# Designing a minibinder against a Fibrobacteraceae DUF2190 protein

The target is a DUF2190 family protein from Fibrobacteraceae, and the sequence used may be a single domain of it.

Target sequence: MSIENADFNETVGVPGLIFPLVPHSIESGFLQGTKNSGGGFALFAKKGVPGKVWAEMPTVPDETEGAEEGATVPDPDAYFVGIAARTQFDGLGCEGYGQGDQVNVLKKGRLWVRVLGEVLAGQAAYVNDTNFAITATSSGATAITGGVFKSNAADGQLAELEIA

Starting binder, 84 residues: SEKLKKAEEMRENFLRGALMNMRDNGEPKAEEIVKELAEAFDEGLEKILKGEPVEVKLKSESEDAKIMKERLKYLLRMVRRKLQ

Folding the sequences together gives this model.
């Protein structure tokens, strides 16, 4: 195909597709729970629990006086560890990450992610505390250390996220 | 009230994020599950305002629905704390 191929449009990337020519650091993690996405979602780890990652904030029982039975709160040992990366081989018939799969954890580098709300190039990146979506909105969100958007995107579109 | 406006913002952010997540996962019933989540949130909020225990149940049983059910339970606990 020539450079005139119409496949180069605003949705050319996919969630979790890395920019391979941008320097990157990728680690393997053992995905806990169930996930079928091909990438582009926030990952969490627990202090003292090497090699395991979660696609949602891990929780522990709520020990607060008056808490309802079965109530949970974020695990105080949990922390954002990176973004699930899709490698070039994920598109060759792979369905994404399932329970017990090793997931590619992008610690540093640039990749496509779907965003909640508008983002502009140069804005700092955050993970929303309740839905774990990636956003430029700091309210109710946790900063991705070193995370900066490298493109503009409207709500629900793909943006380039770089973690330095 | 100001607190109820914040609860509504939390609701909308949650539902939009859940829809985006499930669509990216290839969940064929993402819109149906989001509708169930919206109804369950509204029932949960009503229970919180009455001081009653919250129970979340979804008709959908897919892996995405199970995940979002747990996230909704967490969200409703945060809403209760903010309304106190």
């Amino acid at each position: 195909m020539s450079i005139e191929n119409a496949d180069f449009n605003e949705t050319v990337g996919v969630p979790g597709l890395i920019f391979p020519l941008v320097p990157h650091s990728i680690e393997s993690g053992f995905l806990q729970g169930t996930k079928n996405s091909g990438g582009g979602f926030a990952l969490f780890a627990k202090k003292g629990v090497p090699g395991k990652v979660w696609a949602e904030m891990p929780t522990v029982p709520d020990e607060t006086e008056g808490a309802e039975e079965g109530a949970t709160v974020p695990d105080p040992d949990a922390y954002f560890v990176g973004i699930a990366a899709r490698t070039q081989f994920d598109g060759l018939g792979c369905e994404g990450y399932g329970q017990g799969d090793q997931v590619n954890v992008l610690k540093k580098g640039r990749l496509w992610v779907r965003v909640l709300g508008e983002v502009l190039a140069g804005q700092a990146a955050y993970v929303n505390d309740t839905n774990f979506a990636i956003t430029a909105t700091s309210s109710g969100a946790t900063a991705i250390t070193g995370g900066v958007f490298k493109s503009n995107a409207a709500d629900g579109q793909l943006a380039e996220l770089e973690i330095a | 009230s100001e607190k109820l406006k914040k609860a509504e913002e939390m609701r909308e952010n949650f539902l939009r994020g859940a829809l985006m997540n499930m669509r990216d996962n290839g969940e064929p019933k993402a819109e149906e599950i989001v509708k169930e989540l919206a109804e369950a949130f509204d029932e949960g909020l009503e229970k919180i305002l009455k001081g009653e225990p919250v129970e979340v149940k979804l008709k959908s049983e897919s892996e995405d629905a199970k995940i979002m059910k747990e996230r909704l339970k967490y969200l409703l606990r945060m809403v209760r704390r903010k309304l106190q």

The site is mostly loops and strands. The binder's first helix lies against target Arg114, Leu116, Asn131 and Asp155, while its third reaches Thr34, Glu68, Thr72 and Thr130. All structures and binding outcomes here are computed rather than measured. Each candidate is built on the running best and compared with it.

## 1. R16Y

The predicted affinity of R16Y comes out far behind the starting design. Binder Arg16 rests against target Leu116 and forms a salt bridge with Asp155. With tyrosine there is no reliable pose, plausibly because a neutral ring cannot replace that charge pairing.

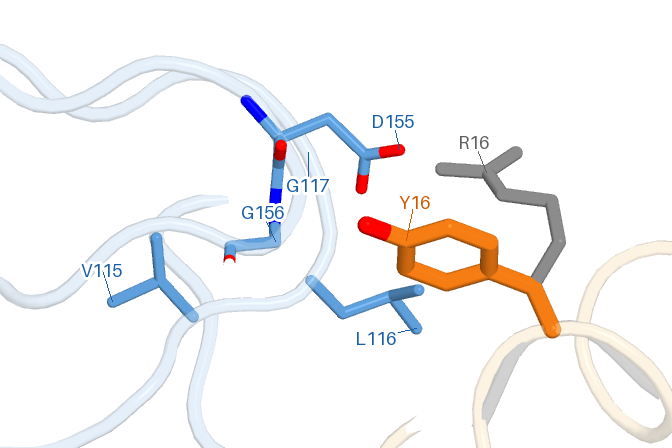
R16Y overlaid on the earlier pose near target Leu116 and Asp155, with the old side chain gray, the new one orange and target residues blue. Here and below, any dashes link polar atoms that lie close in one sampled model; the text goes by what most predictions agree on, which may be fewer bonds.

## 2. M20P/D24P

What M20P/D24P does, in the model, is reduce binding. Binder Met20 lies against target Arg114, Leu116 and Gly156, while Asp24 touches Pro15 and pairs with Arg114. The variant's placement is uncertain. Proline lacks the backbone NH that a helix needs, so these swaps may distort the first helix as well as remove contacts.

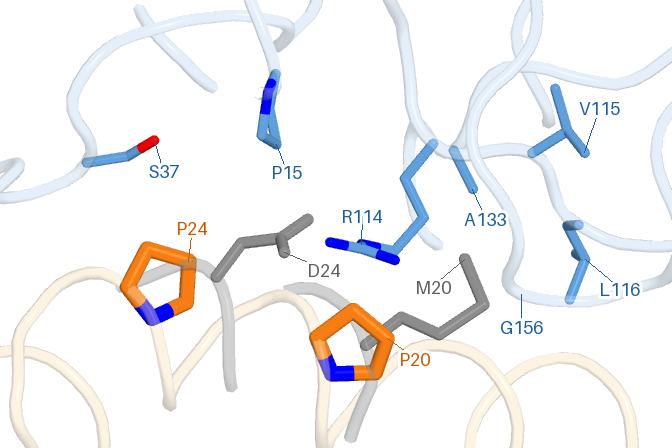
M20P/D24P overlaid on the earlier pose near target Pro15, Arg114 and Leu116.

## 3. R16N/G17K/M78A

R16N/G17K/M78A seems to diminish predicted affinity greatly, and no dependable pose emerges. The binder gives up the charge facing target Asp155 and the methionine touching Thr130. A long lysine also replaces Gly17, which just grazes target Leu116 and Asn131. Any of these could be responsible.

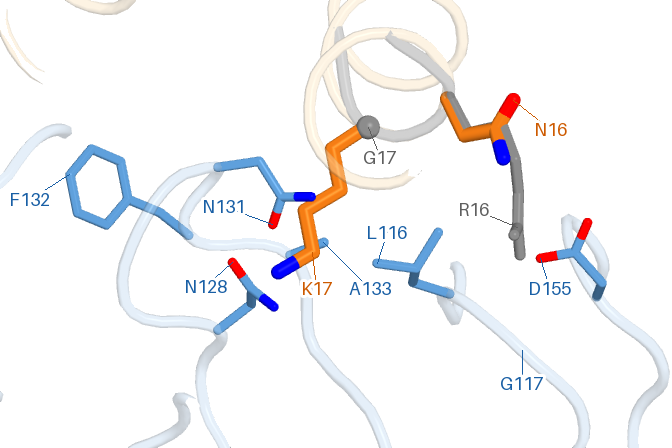
G17K and R16N overlaid on the earlier pose near target Leu116, Asn131 and Asp155.

## 4. N13Y/E63R

There is reason to expect that N13Y/E63R makes binding much stronger. Binder Tyr13 keeps the asparagine's backbone hydrogen bond to target Asn131, adds contact with Leu116, Asn128 and Thr137, and hydrogen bonds to Thr135 and Thr137. Binder Arg63 touches target Thr34, as the glutamate did, but also donates a hydrogen bond to its backbone.

Elsewhere, binder Phe14 gains contact with target Thr130 and Asn131, while Met78 loses Thr130. Either swap could account for the gain, and both are carried into the new running best.

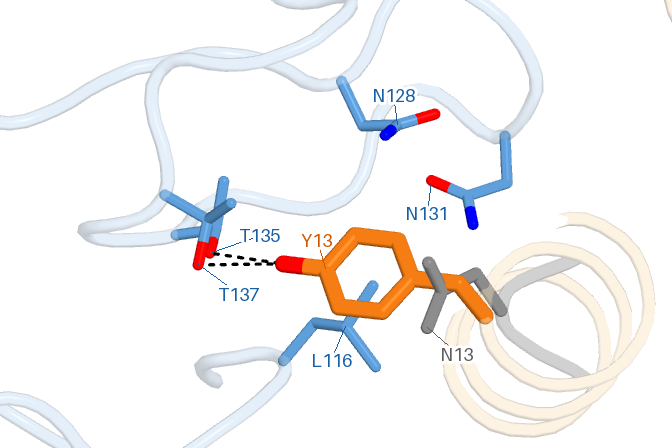
N13Y beside target Leu116, Asn128, Asn131, Thr135 and Thr137.

## 5. Y13V/D24E/N25H

Y13V/D24E/N25H is predicted to strongly disfavor complex formation, leaving the pose unresolved. Valine lacks the reach and hydroxyl of binder Tyr13. The other swaps alter binder Asp24 and Asn25, which both touch target Phe41, and lengthen the acid paired with Arg114. Their separate effects are unknown.

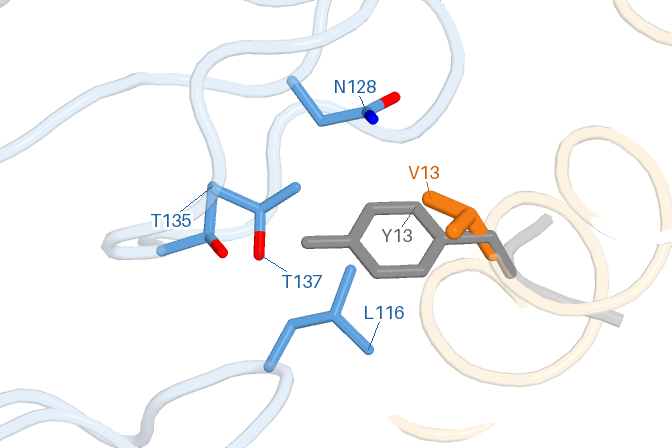
Y13V near target Leu116, Asn128, Thr135 and Thr137.

## 6. R63K/L75D/R81K

Set against the running best, R63K/L75D/R81K comes out far behind in computed affinity, with no trustworthy pose. Lysine keeps the charge of binder Arg63 but may not reproduce its bond to target Thr34. Aspartate puts a charge where binder Leu75 meets target Thr130, which could be costly. Binder Arg81 only brushes target Asp62.

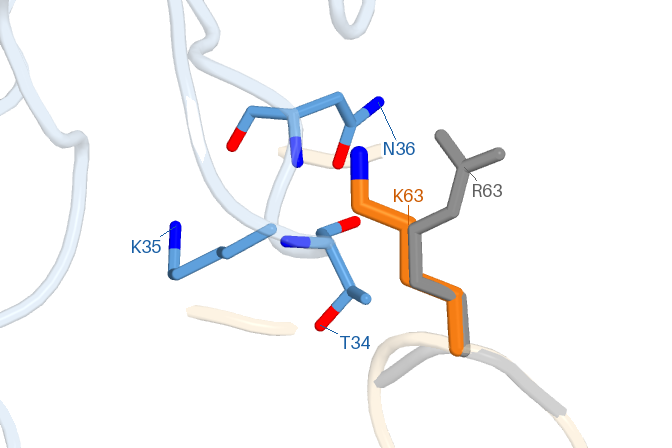
R63K overlaid on the earlier pose near target Thr34, Lys35 and Asn36.

## 7. D24G/R81K

What D24G/R81K is predicted to do is reduce binding sharply. The model cannot place this binder with certainty. Glycine removes binder Asp24's salt bridge to target Arg114 and its contact with Phe41, and tends to loosen helices. That is a plausible cause, though R81K may contribute.

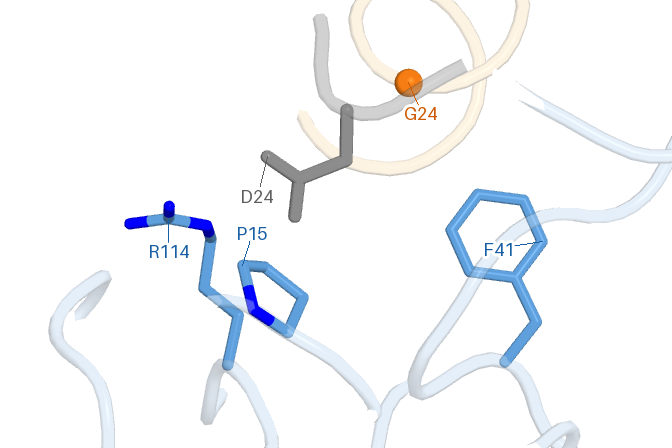
D24G near target Pro15, Phe41 and Arg114.

## 8. R81Y

R81Y seems to diminish modelled affinity severely. Binder Arg81 makes only glancing contact with target Asp62, yet the tyrosine variant finds no convincing pose. The contacts do not explain so large an effect.

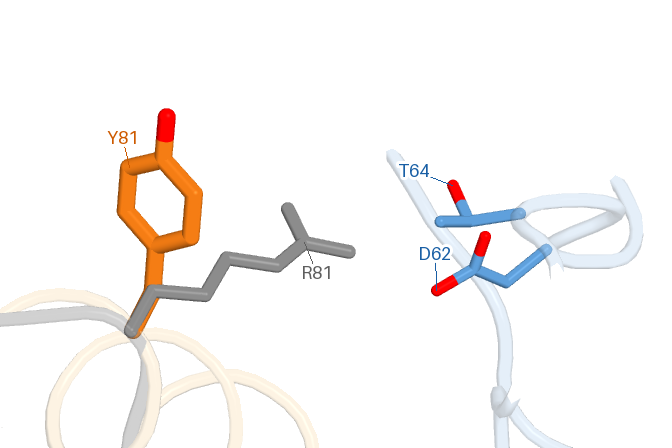
R81Y overlaid on the earlier pose near target Asp62 and Thr64.

## 9. R77Y

There is reason to expect that R77Y makes binding much weaker. Binder Arg77 lies along target Ala71 and hydrogen bonds to the Thr72 backbone, whereas tyrosine only skims Val73. The pose shifts, and the first helix loses contacts with target Lys35, Asn131 and Gly156. A flexible hydrogen bond donor at this spot may help position the whole binder.

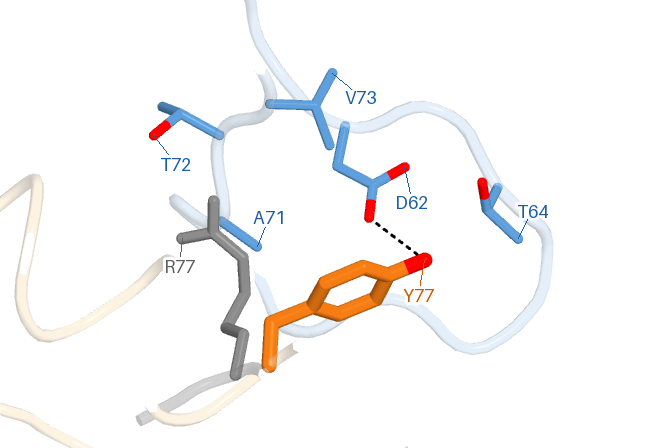
R77Y near target Ala71, Thr72 and Val73.

## 10. R16K

R16K likely favors complex formation, according to the prediction. Binder Lys16 keeps the salt bridge to target Asp155 and adds contact with Leu116, which the arginine lacks in the running best. Binder Met20 gains target Val115, although Tyr13 loses Thr137 and Phe14 loses its bond to Asn131. The slimmer lysine may fit better beside the leucine while supplying the same charge. It joins the running best.

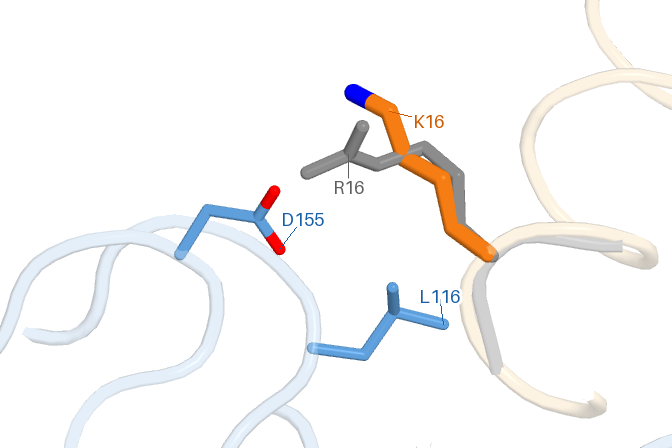
R16K beside target Leu116 and Asp155.

## 11. Y13N

The predicted affinity of Y13N falls far behind the running best, and its pose is uncertain. Binder Tyr13 touches target Leu116 and hydrogen bonds to Thr135 and, through a backbone interaction, to Asn131. The shorter asparagine probably cannot span these partners, which suggests that this version of the interface relies on the tyrosine.

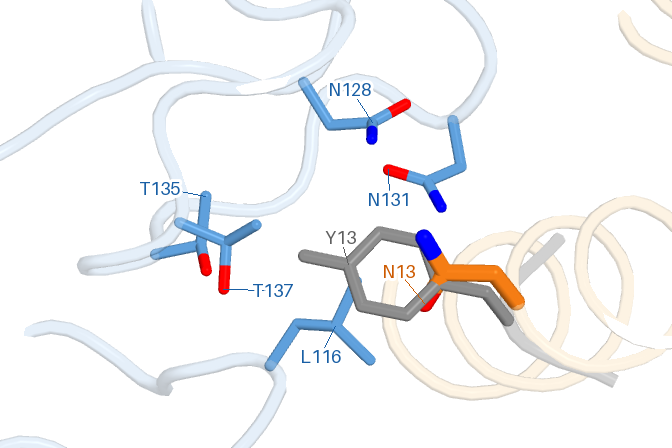
Y13N near target Leu116, Asn131 and Thr135.

## 12. K16V/R63L/L75F

What K16V/R63L/L75F does, computationally, is cut binding steeply, with no settled pose. Valine cannot pair with target Asp155, and leucine cannot make binder Arg63's side-chain hydrogen bonds, now to target Thr34 and Asn36. Phenylalanine adds bulk beside target Thr130. Lost polar contacts are a reasonable guess, but no swap is isolated.

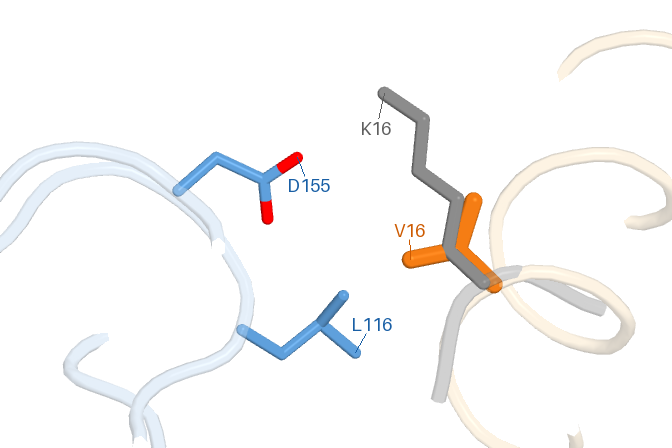
K16V overlaid on the earlier pose near target Leu116 and Asp155.

## 13. F14L/M20D/N21S

F14L/M20D/N21S seems to lower predicted affinity considerably, and yields no credible pose. Aspartate puts a charge where binder Met20 covers target Arg114, Val115, Leu116 and Gly156, a largely nonpolar surface close to acidic Asp155. The other swaps shrink binder Phe14, which touches target Thr130 and Asn131, and Asn21, which hydrogen bonds to Lys35. All could contribute.

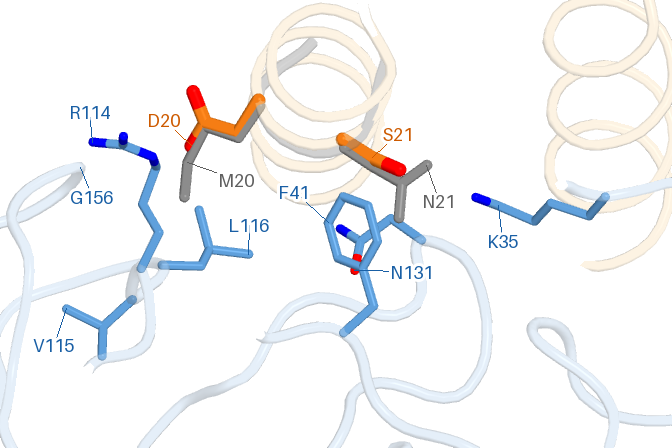
M20D and N21S overlaid on the earlier pose near target Lys35, Arg114, Val115 and Leu116.

## 14. D24E

There is reason to expect that D24E makes binding weaker. Binder Asp24 contacts target Phe41 and forms a salt bridge with Arg114, but glutamate only grazes both. The pose shifts: binder Glu9 and Met10 reach target Ser139, while Tyr13 loses its bond to Thr135 and Lys16 leaves Leu116. Since the charge is unchanged, side-chain length appears to matter.

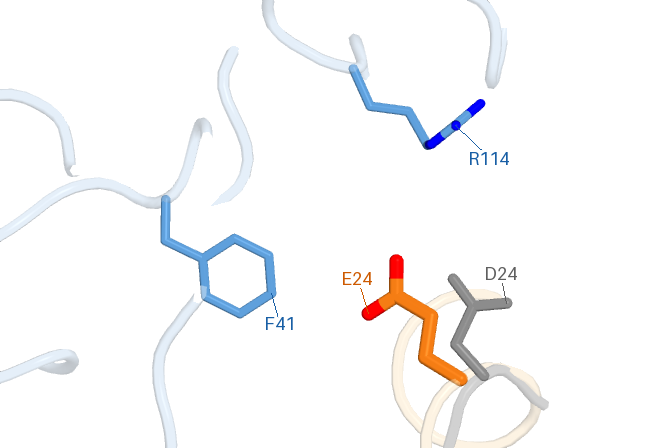
D24E near target Phe41 and Arg114, with the old binder overlaid on the new pose.

## 15. M20Y/R63S/L75I

In the model, M20Y/R63S/L75I heavily disfavors complex formation and gives no clear pose. Tyrosine brings a ring and a polar hydroxyl to the patch around target Leu116. Serine is probably too short to keep binder Arg63's bonds to target Thr34 and Asn36, and isoleucine changes the shape facing Thr130. The result cannot be pinned on one swap.

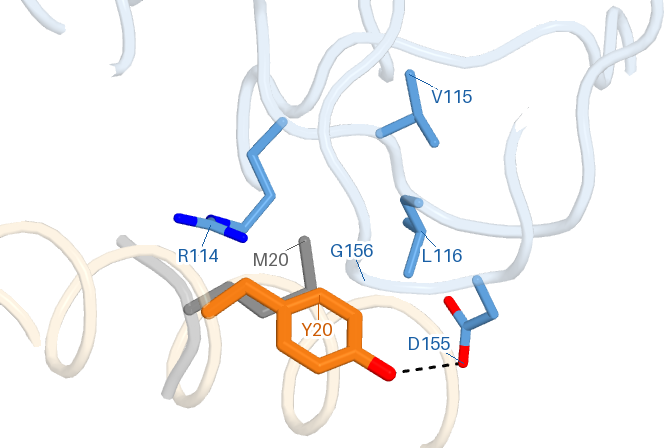
M20Y overlaid against target Arg114, Val115, Leu116, Asp155 and Gly156.

## 16. N21Q/D24E/R63E

The computed affinity of N21Q/D24E/R63E comes out behind the running best. Binder Gln21 loses the asparagine's hydrogen bond to target Lys35, Glu24 loses the Arg114 salt bridge, and Glu63 holds no lasting contact. Binder Glu9 and Met10 again pick up target Ser139. D24E alone also lowers predicted binding, so the cost of the other swaps is unclear.

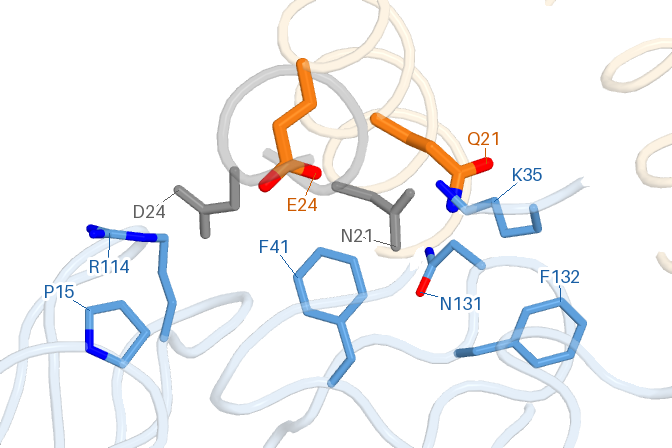
N21Q and D24E near target Lys35, Phe41, Arg114 and Asn131.

## 17. Y13N/G17A/M20F

What Y13N/G17A/M20F does, in the prediction, is boost binding. Binder Asn13 keeps contact with target Leu116 but loses the tyrosine's hydrogen bonds. Ala17 sits against target Asn131, which glycine only brushed. Phe20 covers target Arg114, Asp155 and Gly156, giving up the methionine's contacts with Val115 and Leu116. The pose shifts, bringing binder Met10 to target Thr130, Asn25 to Ser37 and Ile67 to Thr34, while Phe14 loses its contacts.

Because Y13N alone is strongly unfavorable, G17A, M20F or both appear to compensate. Alanine may steady the helix, and the flat ring may suit the arginine and glycine surface. All three swaps are kept.

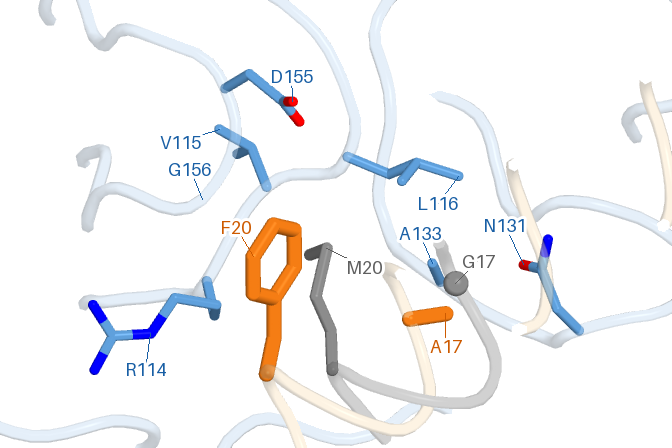
M20F and G17A near target Arg114, Asn131, Asp155 and Gly156.

## The resulting design

Candidate 17 is the best overall, with a confidently modelled interface and predicted binding far stronger than the start. It carries R16K/G17A/M20F/E63R, with position 13 back to asparagine.

Final sequence: SEKLKKAEEMRENFLKAALFNMRDNGEPKAEEIVKELAEAFDEGLEKILKGEPVEVKLKSESRDAKIMKERLKYLLRMVRRKLQ

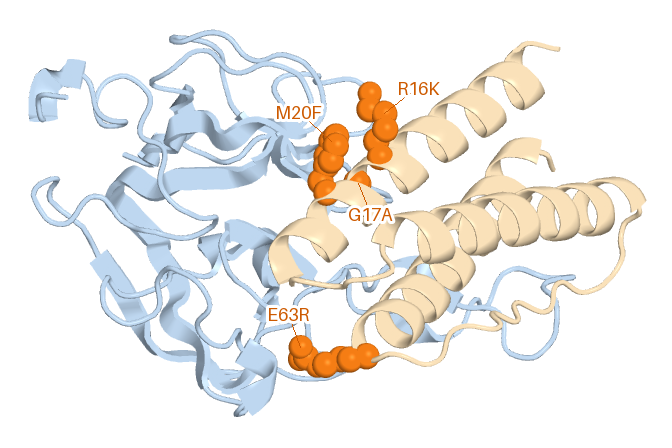
The whole final complex, with the target pale blue, the binder pale orange and side chains that differ from the start as orange spheres.

## What the target wants

On the binder's first helix, the predictions favor a charge pair on each side of a hydrophobic residue: Lys16 for target Asp155, the short acid Asp24 for target Arg114, and methionine or phenylalanine at position 20 between them. Tyrosine is favored at binder position 13 alongside Gly17 and Met20, while asparagine serves with Ala17 and Phe20, so these positions are best judged together.

On the third helix, the predictions favor keeping Arg77 to hydrogen bond with target Thr72. Arg63 suits the target loop from Thr34 to Ser37, though it is never changed alone. Binder Arg71 and Arg80 bond to target Ala55 and Glu68, while Tyr74 and Met78 cover Thr130. Of these four, only Met78 is ever swapped, and then with other changes.

The predictions argue against tyrosine at binder positions 16, 77 and 81, and against lengthening Asp24 to glutamate. Prolines in the first helix and aspartate at position 20 or 75 also look unfavorable, though that evidence comes only from combined swaps.